Nanobody design against a NADAR domain-containing protein

Target: MQFRQQYAFLSNFYTCRIKIGALVFTNAEAAFQAQKNPDYAHHFVNLTGSQAKKLGRKIPIDPHEWNQRRNQVMLNVIRAKFSQNPNLAKRLSQVDAPIAEENTWGDTYWGKCRGKGYNHLGKILEQVKAELAN

Starting nanobody, numbered sequentially along the chain: EVQLVESGGGLVQAGGSLRLSCAASGRTDDNFSFGWFRQAPGKERTFVARILVKFDFAYYADSVKGRFTISRDNAKNTVYLQMNSLKPEDTAIYYCAASRNYSSLDDQDYWGQGTQVTVSS

Folding the sequences together gives this model.
Amino acid sequence: MQFRQQYAFLSNFYTCRIKIGALVFTNAEAAFQAQKNPDYAHHFVNLTGSQAKKLGRKIPIDPHEWNQRRNQVMLNVIRAKFSQNPNLAKRLSQVDAPIAEENTWGDTYWGKCRGKGYNHLGKILEQVKAELAN
Amino acid sequence: EVQLVESGGGLVQAGGSLRLSCAASGRTDDNFSFGWFRQAPGKERTFVARILVKFDFAYYADSVKGRFTISRDNAKNTVYLQMNSLKPEDTAIYYCAASRNYSSLDDQDYWGQGTQVTVSS
């Protein structure tokens, strides 16, 4: 599915309040990118998803260390998004189709492009949806 | 200690352009961010643009995106705001601000005294 219209709230770019530690972000993308390096996390609190993605590419990281933890970081961010926003949690519980982020910008790690990709974000959304049911 | 002095404000017709300058004096390094804020009559001061020096990264309020460009001249320790396609709604006092390693738009370490920009219809 595409994360638009009725599914726009599944997008990491969707505007919502997400608190991680002492910092409050306006979308999941900013919350996620901020976790790359705690020294610079506070720069993300006022950024849109697009801005956060661009700044995140400039943040100094150890690529091997980041690659090992980025899925867990995304899971923690998505848990926070839906646990802190009950209206969005209810909408997630009502999704009755398999969740996959179809995209046109070539992200095959978090989503799918032209039917191909790992869809890790979709899998994480499914996991959080299942957690909310319990 | 950092001191900020704005210049380049004035009266311009709608559709016109202005370039604001903010001369920074005192000790600055690449851990600073510089920004422009504006306050229209009877309104709260609002964010316009910011540049993170360490990352050479600029971002803008939605209302000015595509029309305004923030830039920095490292040799002159000067920050600029190029304002194109000006509208009457851009009429305000424009303030330069600076902070070290801090992203909060409401909590800037240093402020200039402001420069008036008036856009006539």
């Amino acid at each position: 599915m595409q994360f638009r219209q009725q599914y726009a709230f599944l997008s990491n770019f969707y505007t919502c309040r997400i608190k991680i530690g002492a910092l409050v972000f306006t979308n999941a993308e900013a919350a996620f990118q901020a976790q790359k390096n705690p020294d610079y996390a506070h720069h993300f609190v006022n950024l849109t998803g697009s801005q956060a993605k661009k700044l995140g590419r400039k943040i100094p990281i150890d690529p091997h260390e980041w690659n090992q933890r980025r899925n867990q970081v995304m899971l923690n961010v998505i848990r926070a998004k839906f646990s802190q926003n009950p209206n969005l949690a209810k909408r997630l519980s009502q999704v009755d189709a398999p969740i996959a982020e179809e995209n046109t910008w070539g992200d095959t790690y978090w989503g799918k492009c032209r039917g191909k990709g790992y869809n890790h974000l979709g899998k994480i959304l499914e996991q959080v949806k299942a957690e909310l049911a319990n | 200690e950092v001191q900020l002095v704005e210049s380049g404000g004035g009266l311009v017709q709608a559709g016109g352009s202005l370039r604001l300058s903010c001369a920074a004096s005192g000790r600055t390094d690449d851990n600073f961010s510089f920004g422009w804020f504006r306050q229209a009559p009877g309104k709260e001061r609002t964010f316009v643009a910011r540049i993170l020096v360490k990352f050479d990264f600029a971002y803008y309020a939605d209302s000015v995106k595509g029309r305004f460009t923030i830039s920095r001249d490292n040799a002159k320790n000067t920050v600029y705001l190029q304002m194109n396609s000006l509208k009457p709604e851009d009429t305000a006092i424009y303030y330069c601000a600076a902070s070290r390693n801090y992203s909060s738009l409401d909590d800037q370490d240093y402020w200039g005294q402001g420069t008036q920009v008036t856009v006539s219809s």

Nothing here is measured: the structures are predicted, and each effect comes from comparing those computed interfaces.

Step 1. The starting design, our first template, receives F55I/F57L/Y59I in CDR2. The binder's F55 rests on target Y40, L55, K58 and I59, with a backbone hydrogen bond to K58. Its F57 lies against target Q51, K54, L55 and K58, and its Y59 against target L47 and Q51. Given these changes, the model would expect greatly diminished binding. The variant cannot be placed reliably on the target. Branched side chains may cover this surface less well than flat rings, although the changes cannot be judged separately.

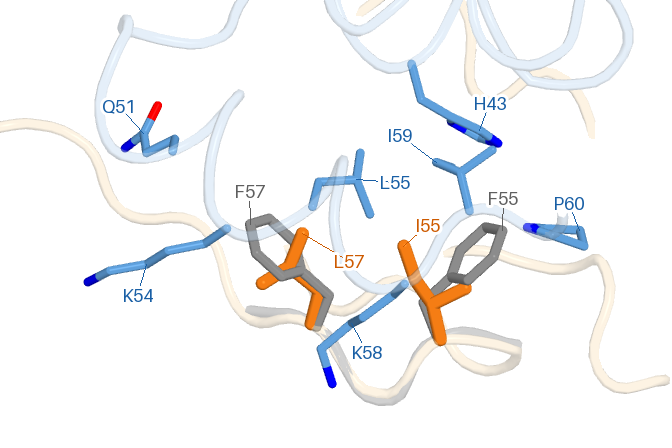
F55I and F57L, laid onto the template's pose near target Q51, K54, L55 and K58, with old side chains gray, new ones orange and target residues blue. Only one of the repeated predictions is pictured each time, with dashes for its possible hydrogen bonds; the text follows the consensus of the predictions, so the two can differ.

Step 2. Y102L/S103G alters CDR3, where Y102 grazes target H42 and S103 brushes target V45 and N46. Applied to the template, the pair is predicted to be binding-neutral and is not kept. The leucine settles against target H42 and H43, while the glycine keeps the serine's light contacts. Neither original side chain seems essential, and closer packing need not bring a gain.

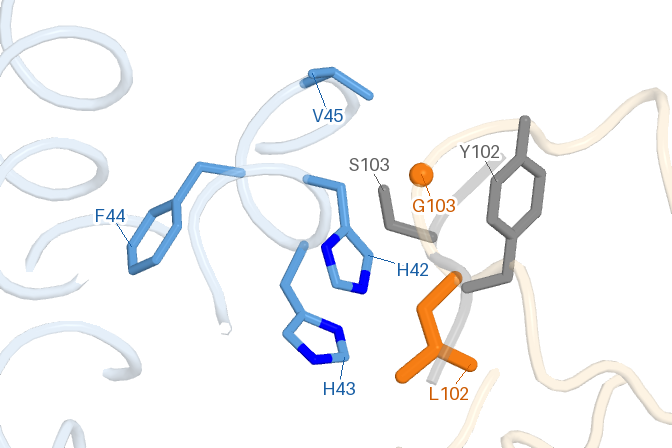
Y102L and S103G beside target H42, H43, F44 and V45.

Step 3. F55M/S103E replaces the ring lying among target Y40, L55, K58 and I59, along with the serine near target V45 and N46. Judged against the template, the variant's predicted hold is far looser, and no dependable complex emerges. Methionine is hydrophobic but flexible, so it may be a poor substitute for a rigid ring. The larger, charged glutamate could also be responsible.

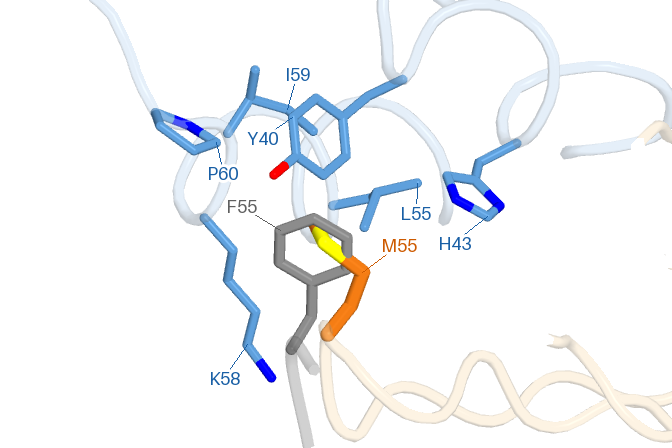
F55M among target Y40, L55, K58 and I59.

Step 4. F55L/Y59F puts leucine at the same ring position and removes the hydroxyl from the tyrosine on target L47 and Q51. In the prediction, the pair appears highly detrimental to binding, leaving the nanobody's position uncertain. The hydroxyl may matter, but a change at F55 is common to all the large losses so far, which suggests that hydrophobicity alone is not enough there.

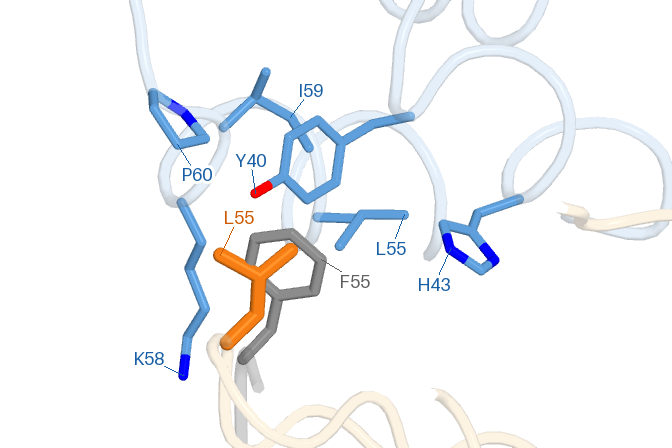
F55L among target Y40, L55, K58 and I59.

Step 5. L52W/F55W/Y102Q enlarges both the leucine touching target H43 and L55 and the nearby phenylalanine, and swaps the tyrosine at the edge of target H42 for glutamine. Applied to this nanobody, the set yields a much looser predicted binder, with no trustworthy placement. Both tryptophans would face target L55, so crowding is a plausible cause.

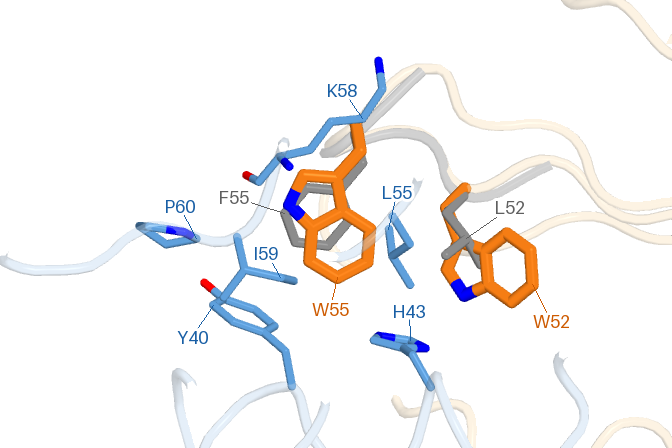
L52W and F55W, laid onto the template's pose near target Y40, H43, L55 and K58.

Step 6. L52K/Y102L/S103G repeats the CDR3 pair from step 2 and puts lysine in place of the leucine on target H43 and L55. The model classes this mutant as strongly affinity-reducing and cannot settle on a complex. Because the pair was neutral by itself, the comparison points to L52K. Burying a positive charge against a leucine and a histidine is probably costly.

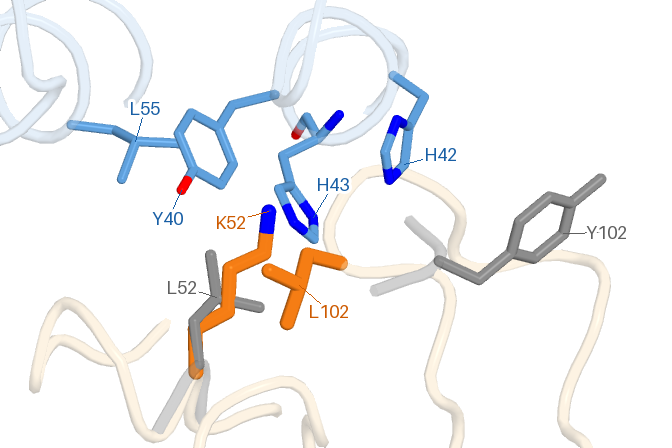
L52K and Y102L, laid onto the template's pose near target Y40, H42, H43 and L55.

Step 7. Y102H/L105M changes the tyrosine that skims target H42 and the CDR3 leucine resting on target N46. Given this pair, the model would expect improved binding, and the variant becomes the template. H102 still only skims target H42, and M105 touches target N46 more lightly than leucine did. These contacts do not explain the gain, and neither change can be credited alone.

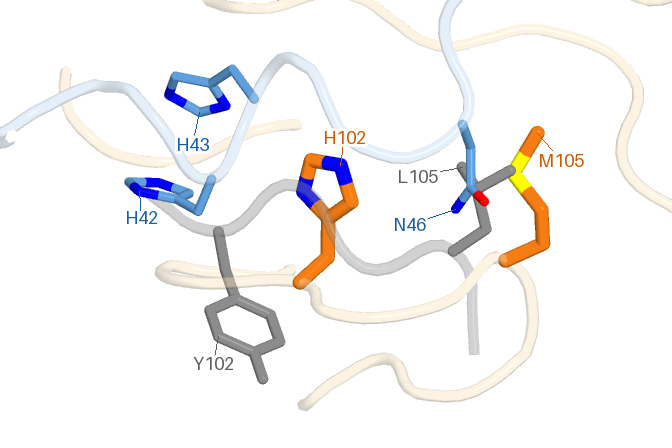
Y102H and L105M beside target H42, H43 and N46.

Step 8. K54I/M105I replaces the binder's CDR2 lysine, which leans on target Y40, and the methionine just reaching target N46. Applied to the template, the pair strongly disfavors binding in the prediction. Yet I54 still lies against target Y40, and I105 both contacts target N46 and forms a backbone hydrogen bond with it. The contacts offer no clear cause, though lysine's long, positively charged side chain may suit the tyrosine ring better than isoleucine does.

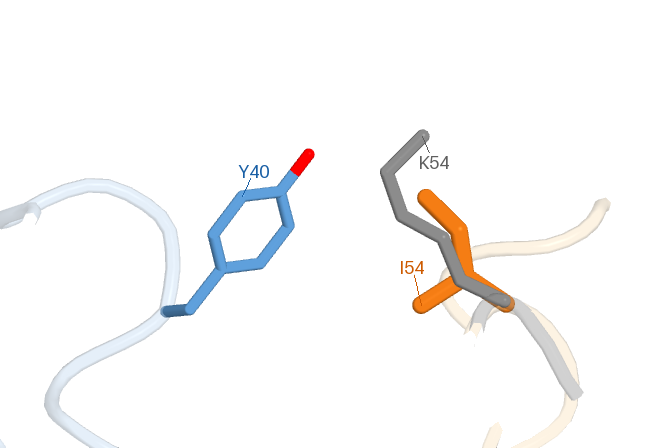
K54I beside target Y40.

Step 9. L52I/H102K reshapes the leucine on target H43 and L55 and replaces the histidine bordering target H42. Judged against the template, the variant's modelled hold is firmer, so both changes are carried forward. I52 keeps target H43 but loses target L55, while K102 meets target H42 only lightly. The source of the gain is unclear. Still, lysine is accepted here, unlike at position 52, perhaps because its charge can stay in water at the rim of the interface.

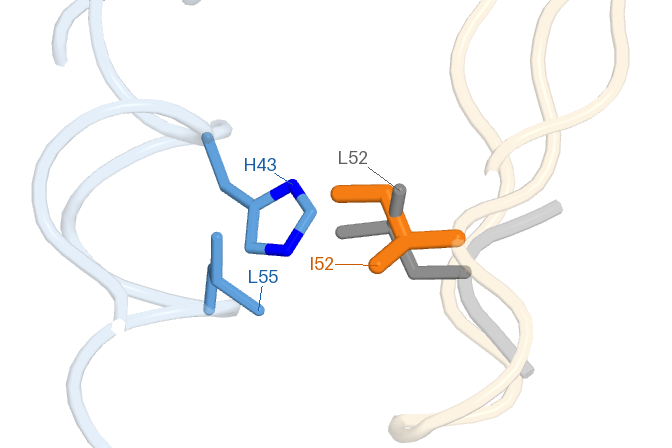
L52I beside target H43 and L55.

Step 10. F55M/D56N/F57Q alters consecutive CDR2 residues. In this template, F55 also reaches target P60, F57 also reaches target L47, and D56 between them brushes target K58. The set appears severely detrimental to predicted binding, and no reliable arrangement is found. Losing both rings probably removes much of the packing, and neutralizing D56 may also cost an attraction to the target lysine.

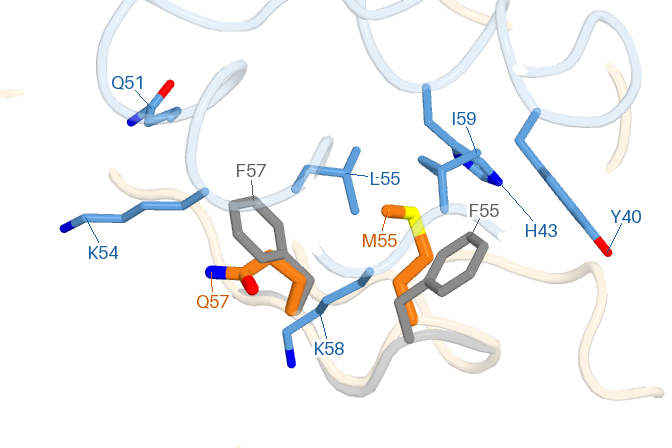
F55M and F57Q, laid onto the template's pose near target Y40, Q51, L55 and K58.

Step 11. S104D/M105I changes a CDR3 serine that lightly touches target N46 and the methionine that now sits against that same residue. Applied to this template, the pair yields a looser predicted binder and is dropped. D104 and I105 make much the same contacts as the residues they replace, so the reason is not evident.

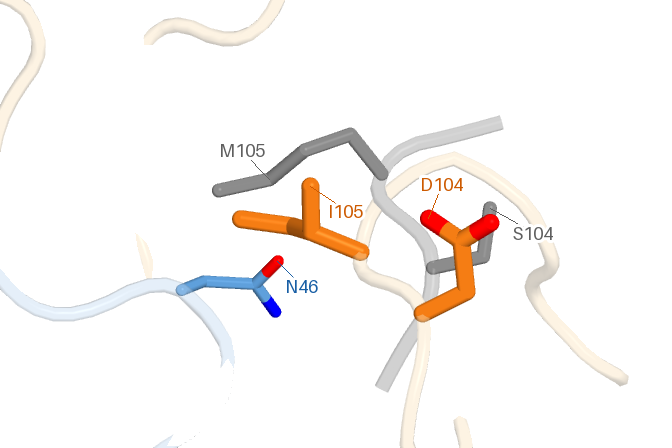
S104D and M105I beside target N46.

Step 12. F57T/N101R replaces the ring spanning target L47, Q51, K54, L55 and K58, and the CDR3 asparagine resting on target H42. The computed classification is strongly affinity-reducing. T57 hydrogen-bonds to target K58 but loses the ring's broad packing, and R101 only grazes target L23 and H42. The nanobody shifts, and its N31 gains hydrogen bonds to target D39, H42 and H43. Meanwhile, F55 loses its bond to target K58 and its contact with target P60, and S103 loses a backbone bond to target N46. The new polar contacts apparently cannot make up for the disrupted fit.

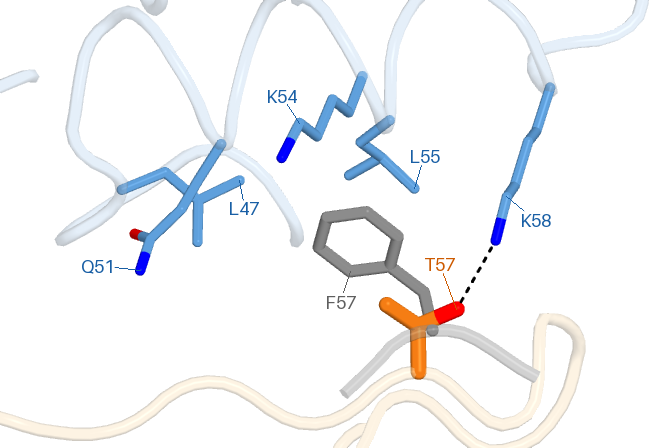
F57T among target L47, Q51, K54, L55 and K58.

Step 13. S33R/F57L enlarges a CDR1 serine at the fringe of target H43 and puts leucine in place of that same F57 ring. Given the pair, the model would expect sharply diminished binding, and it cannot position the variant with confidence. Arginine may crowd target H43. However, every variant lacking F57 has fared badly, which suggests that the ring suits the nonpolar stretches of the target's leucine, glutamine and lysine side chains.

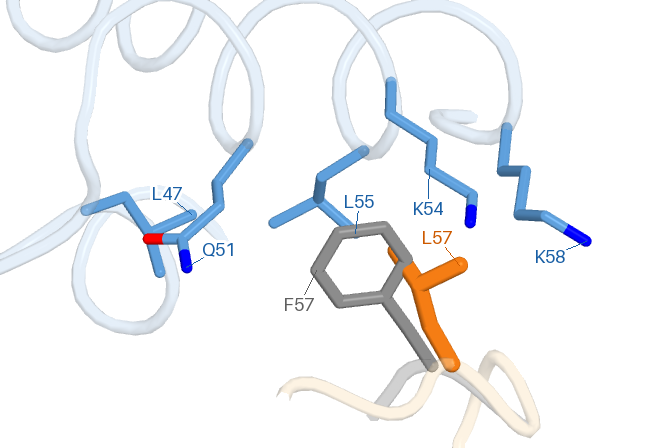
F57L among target L47, Q51, K54, L55 and K58.

Step 14. S103G/S104D/M105I combines the pair from step 11 with a change to S103, whose backbone hydrogen-bonds to target N46. S104 and M105 also touch that asparagine. Applied to the template, the set is predicted to favor binding, and it becomes the new template. G103 lightly touches target H42, H43, V45 and N46, and D104 brushes all of these but H43. I105 rests on target N46 and now supplies the backbone bond to it. Only S103G separates this variant from step 11, so glycine makes the difference in this setting, perhaps by letting the loop bend to accommodate its new neighbors.

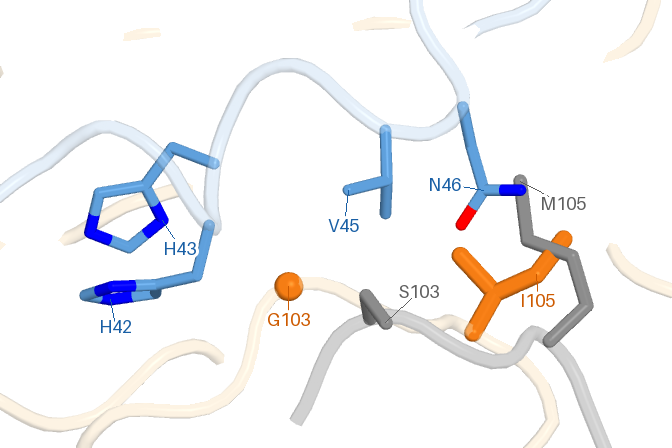
S103G and M105I beside target H42, H43, V45 and N46.

Step 15. K54I/I105P replaces the binder's lysine on target Y40 and the isoleucine that lies against and hydrogen-bonds to target N46. Judged against the template, the variant's predicted hold is looser, and it is set aside. I54 only skims target Y40. P105 still touches target N46 but loses the hydrogen bond, consistent with proline having no backbone NH, although D104 gains a bond to that residue. Either change may contribute, and K54I also featured in the loss at step 8.

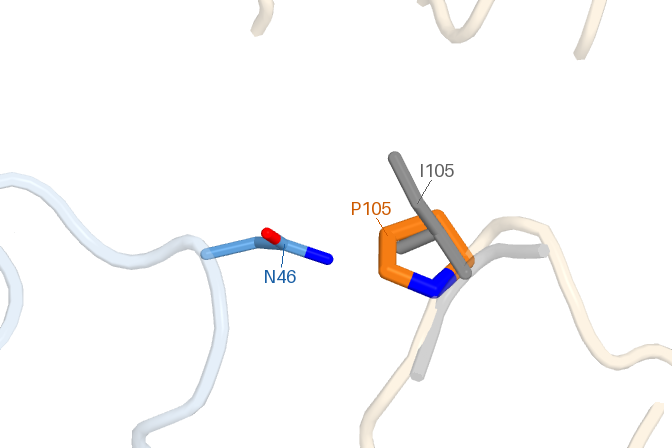
I105P beside target N46.

Step 16. I52V/N101M shortens the isoleucine on target H43 and replaces the asparagine that now just touches target H42. In the model, the pair appears very detrimental to binding, and no credible complex results. Valine may be too short to fill the space beside target H43. Alternatively, N101 may help shape CDR3, since both variants that replace it do poorly.

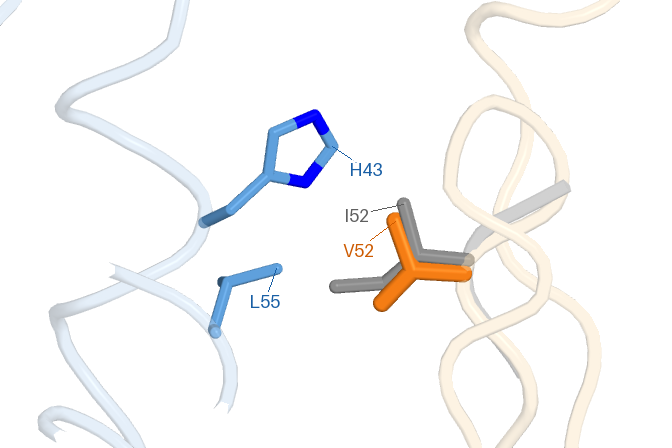
I52V beside target H43 and L55.

The best design is the template from step 14, which differs from the start by L52I/Y102K/S103G/S104D/L105I. It has a confidently modelled interface and is predicted to bind far better than the starting nanobody.

Final sequence: EVQLVESGGGLVQAGGSLRLSCAASGRTDDNFSFGWFRQAPGKERTFVARIIVKFDFAYYADSVKGRFTISRDNAKNTVYLQMNSLKPEDTAIYYCAASRNKGDIDDQDYWGQGTQVTVSS

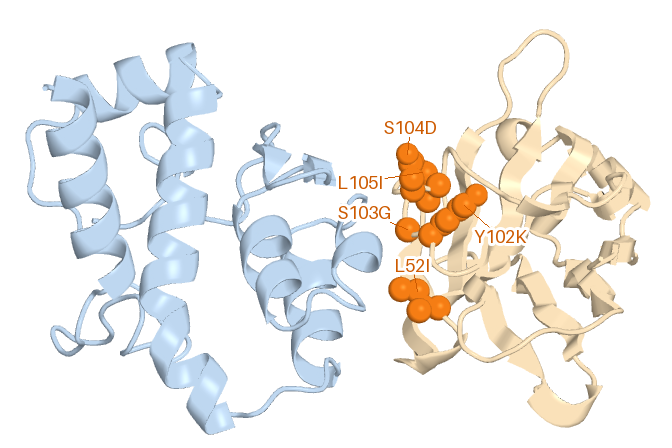
The final complex, with the target pale blue, the binder pale orange and side chains that differ from the start shown as orange spheres.

For this target, the predictions favor an aromatic CDR2 surface. The binder's F55 covers target Y40, L55, K58, I59 and P60 and bonds to K58 through its backbone. F57 covers target L47, Q51, K54 and L55, and Y59 adjoins it on target L47 and Q51. Every variant replacing one of these rings does much worse, although each carries other changes and Y59 is never altered without F55. Nearby, the predictions favor leucine or isoleucine at binder position 52, against target H43, and lysine at binder position 54, against target Y40.

CDR3 has more latitude. Position 102 accepts varied side chains, and the favored loop keeps N101 and combines G103, D104 and I105, with the isoleucine's side chain and backbone both engaging target N46. On this evidence, avoid replacing the CDR2 rings, putting lysine at binder position 52, or introducing D104 and I105 together without the glycine. Tryptophan or valine at position 52, isoleucine at 54 and proline at 105 are also suspect, though none is tested alone.